The J domain of the co-chaperone HscB from Pseudomonas aeruginosa poses a problem of mixed chemistry. Its helices and connecting loop set small nonpolar patches among charged and polar side chains, so a binder must cover the former without stranding the latter away from water.

Target sequence: CHFAQFDLQPAFLVDLDELGQRYRELVRSVHPDRFADAPEREQRLALERAAQLNEAYQTLKSAPRRALYLLTL

Starting binder, a nanobody: DVQLQESGGGLVQAGGSLRLSCAASGSISSISVVGWWRQAPGKEREFVARILRGRSPLLADSVKGRFTISIDSAENTLALQMNRLKPEDTAVYYCFALDDQFYWGQGTQVTVSS

A model of the two together, with the target as the first chain:
């Protein structure tokens, strides 16, 4: 669930500043710089996690997309 | 904020080549990670290649030996040289950048006909 990735409860209203702050913290934790010396598979996984976090963020940050997403839950 | 714009897509026959470019609003060589993803219709997006600042490029196994990724600092662009193209390379190709946030371009269509 996109909300769960950010430790948020599903809701139509979202504090965008809080969401943005949690997103930046999570991206920092999986940033490819942290995995530069790891095997290539781990480097790709870290980058894919960053992309997944961004997809969730872009969905929840947009009120129309967030509303449509909630209908699928 | 980083704004990205792809160009260079098009229709090409199998075995052919294309060069994609990605223009950035800021200095592309100072960005921690830049690269390319692609997505074919009805499929999940697929990692293609990335440059991590100060490190050798990383390419997906499916494109190693055929694709080359580079930064042109003079033009402030990220490039993807695609050689020996196959029909399975058909997709929308997206430029991406990652510093403190993840940024996508709008995508450019690449179609490889048999």
């Amino acid at each position: 669930c996109h909300f769960a990735q950010f430790d948020l409860q599903p809701a139509f209203l979202v504090d965008l500043d809080e969401l943005g702050q949690r997103y930046r913290e999570l991206v920092r934790s999986v940033h490819p710089d942290r995995f530069a010396d790891a095997p290539e598979r781990e480097q790709r996984l870290a980058l894919e996690r960053a992309a997944q976090l961004n997809e969730a963020y872009q969905t929840l940050k947009s009120a129309p997309r967030r509303a449509l997403y909630l209908l699928t839950l | 904020d980083v704004q990205l714009q792809e160009s260079g897509g098009g229709l090409v026959q199998a075995g052919g080549s294309l060069r994609l470019s990605c223009a950035a609003s800021g200095s592309i060589s100072s960005i921690s990670v830049v690269g390319w993803w692609r997505q074919a219709p009805g499929k999940e997006r697929e990692f293609v290649a990335r440059i991590l600042r100060g490190r050798s490029p990383l390419l997906a196994d499916s494109v190693k030996g055929r694709f080359t990724i580079s930064i042109d600092s003079a033009e402030n662009t990220l490039a993807l040289q695609m050689n020996r193209l196959k029909p399975e390379d058909t997709a929308v190709y997206y430029c991406f950048a990652l510093d403190d946030q993840f940024y996508w371009g709008q995508g450019t269509q690449v179609t490889v006909s048999s």

Numbering runs sequentially along each chain, not by an antibody scheme, and mutations are always in the binder. Nothing here is measured in a lab: structures and outcomes alike are computed.

## Mutant 1

CDR2's L52 rests on target P32 and A36, and CDR3's F96 on target L47. Are L to F at position 52 and F to S at position 96 expected to raise or lower affinity?

Prediction: Neither, so the starting design stays. F52 adds target D33, while S96 makes no lasting contact. A gain and a loss may cancel.

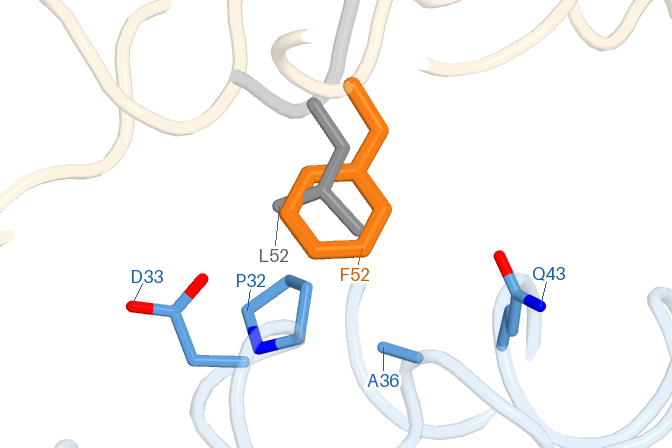
L to F at position 52 near target P32, D33 and A36, with the old side chain gray, the new orange and the target blue. These views use one predicted model apiece and draw its polar contacts as dashes; a bond that most other predictions lack is treated as absent in the text.

## Mutant 2

CDR3's F102 covers target A50, A51 and N54, its backbone hydrogen-bonding to Y23. True or false: F to I at position 102, with F to Y at position 96 beside target L47, should favor binding?

Prediction: False; binding suffers greatly. No reliable bound arrangement emerges, so contacts cannot explain why.

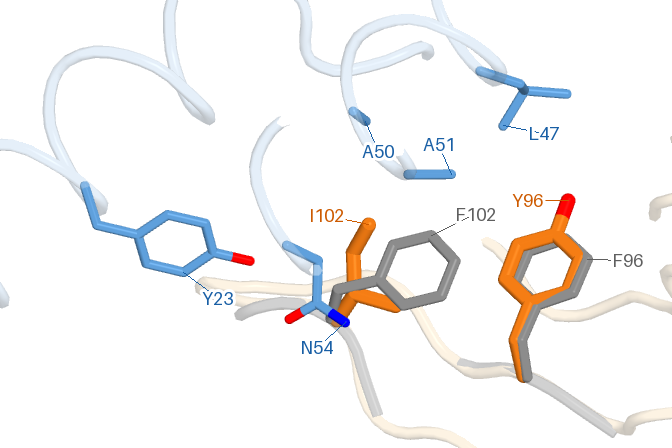
F to I at position 102 and F to Y at position 96, near target Y23, L47 and A51.

## Mutant 3

Consider F to M at position 102 alone, over that same patch. Gain, loss or wash?

Prediction: Gain, and M102 is carried forward. The contacts are unchanged; flexible methionine may fit the small alanines better than a rigid ring.

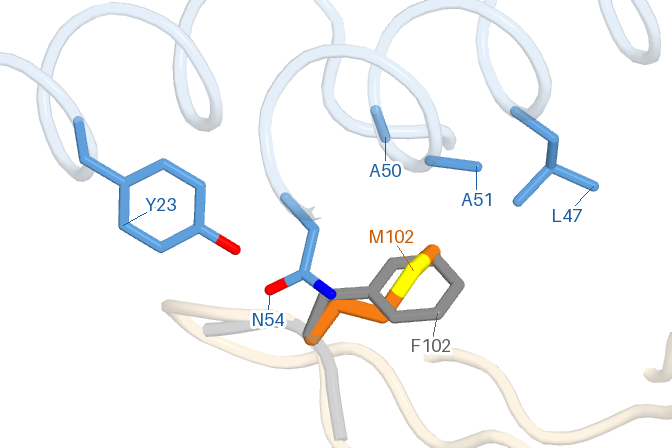
F to M at position 102, near target Y23, A50, A51 and N54.

## Mutant 4

Binder L52 now touches only target A36. Does L to Y at position 52 enhance predicted binding?

Prediction: No, it diminishes it. Y52 adds target P32 and a hydrogen bond to D33, which may not repay the cost of displacing water from that acid.

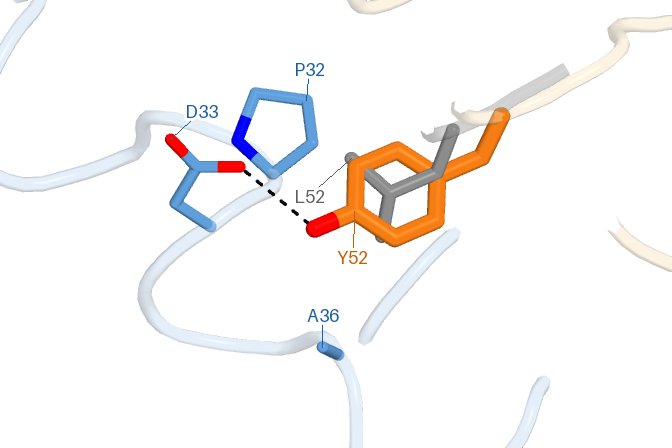
L to Y at position 52, near target P32, D33 and A36.

## Mutant 5

CDR2's L58 lies against target E40. Would L to F at position 58 be expected to mature affinity?

Prediction: No, it erodes affinity. F58 still meets E40, but binder K64 loses its salt bridge to that residue, a possible cause.

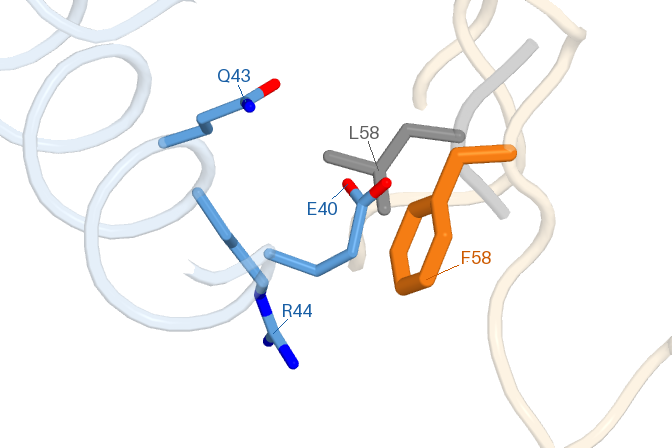
L to F at position 58, near target E40, Q43 and R44.

## Mutant 6

CDR2's R50 hydrogen-bonds to target Q43 and touches L47, while binder L52 touches A36. Are R to Y at position 50 and L to Y at position 52 a good idea?

Prediction: Good idea; affinity rises sharply, and this becomes the best design so far. Y50 keeps both contacts and also packs against Q43. Y52 spreads over target P32, F35, A36 and Q43. Since Y52 alone hurt, Y50 probably helps it settle across this largely nonpolar patch.

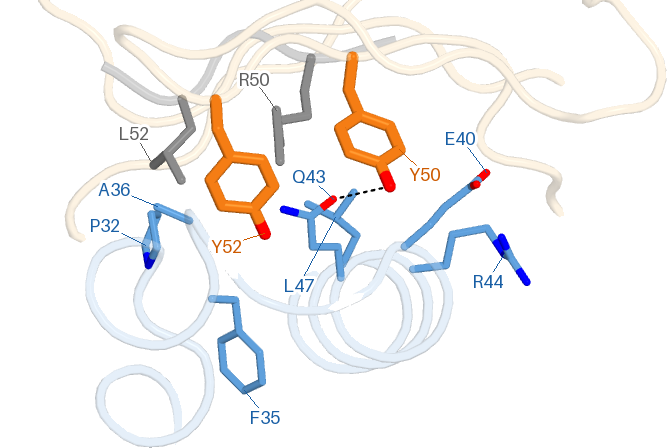
R to Y at position 50 and L to Y at position 52, near target P32, F35, Q43 and L47.

## Mutant 7

Is Y to T at position 52, the residue covering that patch, expected to enhance or reduce affinity?

Prediction: Reduce it, greatly. T52 only grazes target D33, and binder Y50 loses its hydrogen bond. Threonine seems too short to span the patch.

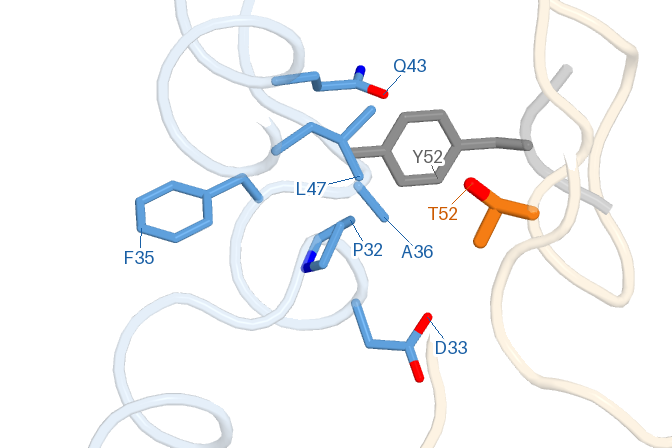
Y to T at position 52, near target P32, D33, F35 and A36.

## Mutant 8

Binder Y50 holds target Q43 and L47, and CDR3's Q101 touches target Y23. True or false: Y to T at position 50 with Q to I at position 101 should favor binding?

Prediction: False; binding falls steeply. I101 adds target R24, but T50 retains only L47 and the binder shifts. Losing the ring's reach to Q43 may contribute.

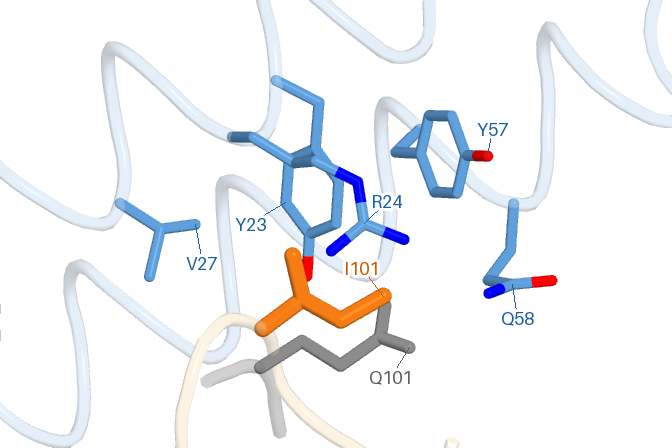
Q to I at position 101, near target Y23, R24 and V27.

## Mutant 9

CDR1's S32 touches target P32. Is S to Y at position 32 a gain, loss or wash?

Prediction: Wash, so it is not kept. Y32 adds target H31, while binder Y50 loses its hydrogen bond to Q43, suggesting that bond is not indispensable.

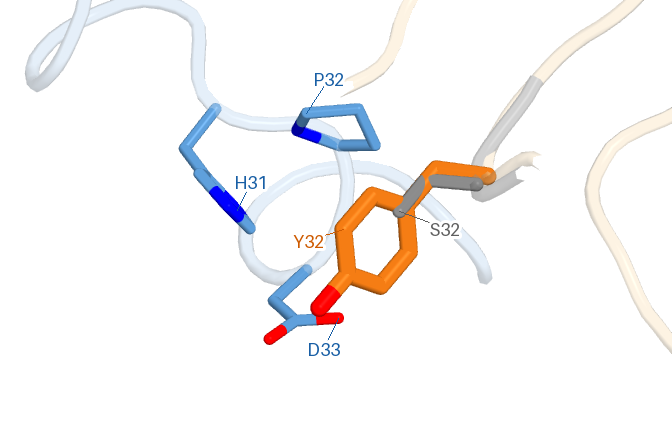
S to Y at position 32, near target H31, P32 and D33.

## Mutant 10

Binder S32 and Y52 both touch target P32. Do S to Y at position 32 and Y to H at position 52 enhance predicted binding?

Prediction: No, they greatly diminish it. Y32 touches only target H31; H52 gains a hydrogen bond to Q43 but leaves F35. With Y32 harmless alone, the smaller, more polar histidine is the likelier cause.

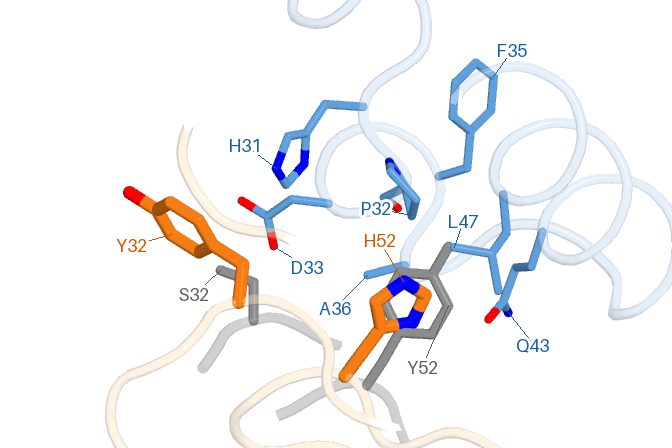
S to Y at position 32 and Y to H at position 52, near target H31, P32, F35 and Q43.

## Mutant 11

Binder Y50 hydrogen-bonds to target Q43, and L59 just brushes target E40. Would Y to F at position 50 and L to M at position 59 be expected to mature affinity?

Prediction: No, they erode it severely. M59 remains marginal. F50 packs against target Q43, R44 and L47 without the hydrogen bond, and binder Y52 leaves F35 and A36. The hydroxyl may help position both rings, though the mutations are not tested separately.

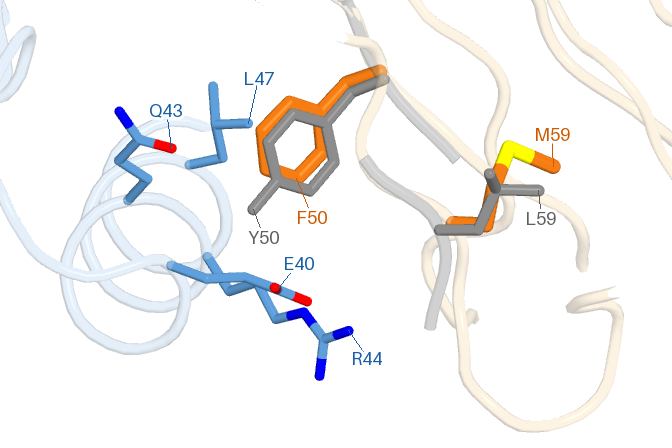
Y to F at position 50 and L to M at position 59, near target E40, Q43 and L47.

## Mutant 12

The binder's two tyrosines share target Q43. Are Y to R at position 50 and Y to Q at position 52 a good idea?

Prediction: Bad idea; binding drops sharply. R50 bonds to Q43, and Q52 to target D33 and the P32 backbone, but Q52 leaves F35 and A36. Hydrogen bonds apparently cannot replace the rings' coverage.

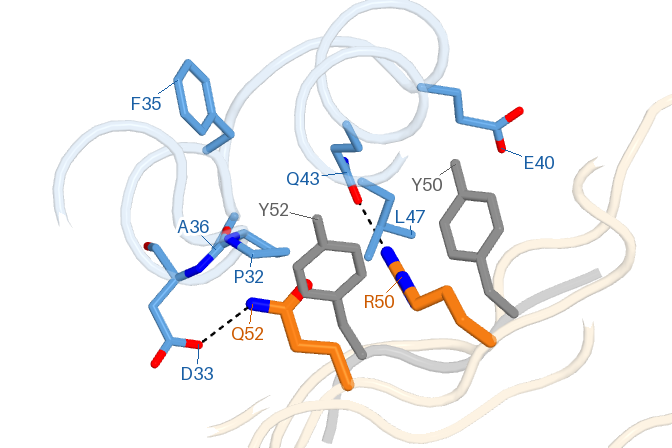
Y to R at position 50 and Y to Q at position 52, near target P32, D33, F35 and Q43.

## Mutant 13

Binder S32 touches target P32, and L58 now only skims target Q43. Are S to G at position 32 and L to F at position 58 expected to enhance or reduce affinity?

Prediction: Enhance it, and both are carried forward. G32 hardly meets P32, F58 lies against target E40, and binder R55 gains A36. F58 hurt earlier, but here binder K64 has no salt bridge to lose. Either mutation could be responsible.

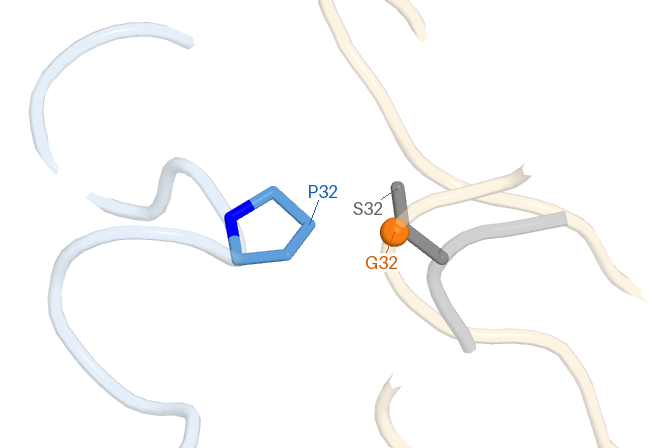
S to G at position 32, near target P32.

## Mutant 14

Binder Y50 and Y52 span the target from P32 to L47. True or false: Y to H at both positions 50 and 52 should favor binding?

Prediction: False; binding is far weaker. Both histidines hydrogen-bond to target Q43 and most contacts persist, but binder M102 loses its backbone bond to Y23. Smaller, more polar rings may seat the binder less well.

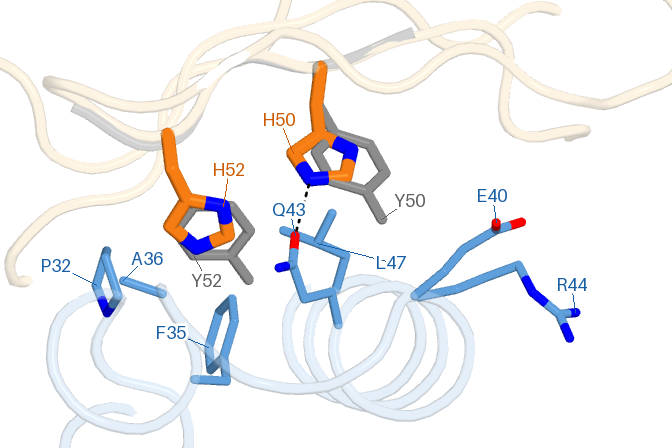
Y to H at positions 50 and 52, near target P32, F35, Q43 and L47.

## Mutant 15

CDR2's R55 touches target A36 and forms a salt bridge with D37. Is R to K at position 55 a gain, loss or wash?

Prediction: Wash, and R55 stays. K55 preserves both contacts, so either positive side chain seems to serve.

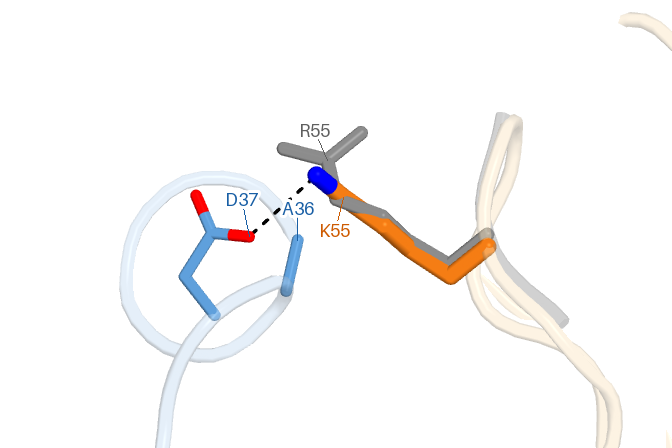
R to K at position 55, near target A36 and D37.

## Mutant 16

Binder Y50 holds target Q43 and L47, and CDR3's L98 touches target P32 and A50. Do Y to R at position 50 and L to F at position 98 enhance predicted binding?

Prediction: No, they diminish it. F98 adds target V27, V30 and H31, but R50 no longer packs against Q43, and framework F47 leaves target L47 and E48. The lost tyrosine may outweigh any benefit from F98.

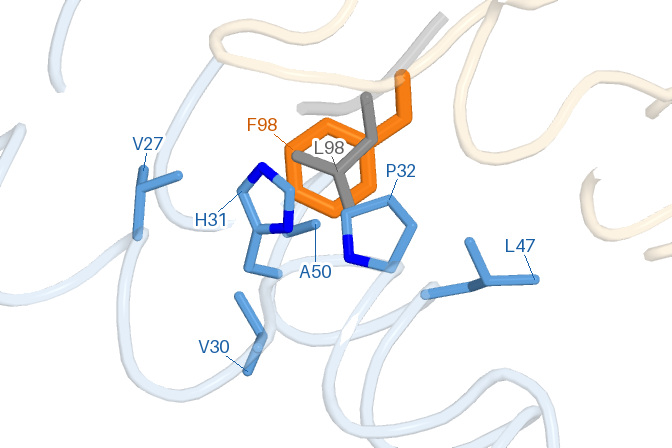
L to F at position 98, near target V27, V30, H31 and P32.

## Mutant 17

Binder F96 rests on target L47. Would F to L at position 96 be expected to mature affinity?

Prediction: No, it erodes affinity. L96 scarcely reaches L47, and binder R55 leaves A36. The ring's reach probably helps here, although serine was tolerated in mutant 1's different setting.

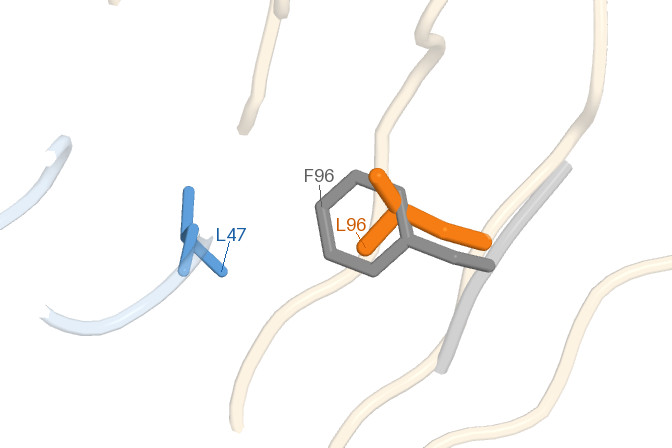
F to L at position 96, near target L47.

## What this target wants

The best design overall is mutant 13, predicted to bind far better than the start, with G32, Y50, Y52, F58 and M102.

Final sequence: DVQLQESGGGLVQAGGSLRLSCAASGSISSIGVVGWWRQAPGKEREFVAYIYRGRSPFLADSVKGRFTISIDSAENTLALQMNRLKPEDTAVYYCFALDDQMYWGQGTQVTVSS

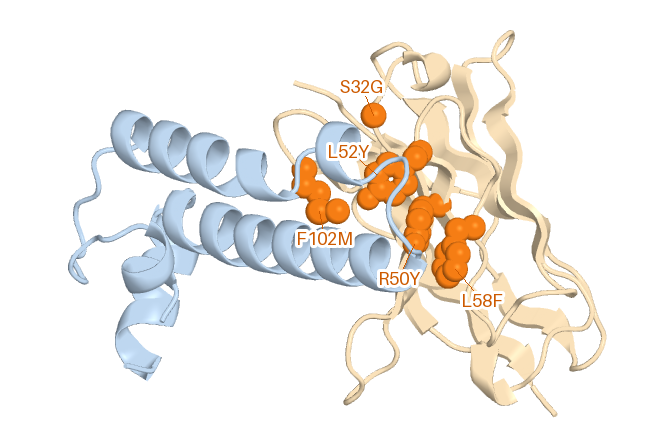
The final complex, with the target pale blue, the binder pale orange and the mutated side chains as orange spheres.

The predictions favor paired tyrosines at binder positions 50 and 52, covering target P32, F35, A36, Q43 and L47. They also favor flexible, nonpolar methionine at 102 over target A50 and A51, phenylalanine at 96 against L47, and a positive side chain at 55 facing D37. Framework R45 supplies salt bridges to target E48 and E55, though it is never mutated. Position 32 is more forgiving, and phenylalanine at 58 depends on its setting.

The predictions argue against breaking up the tyrosine pair, trading its coverage for hydrogen bonds to target D33 or Q43, or assuming that more contacts mean tighter binding.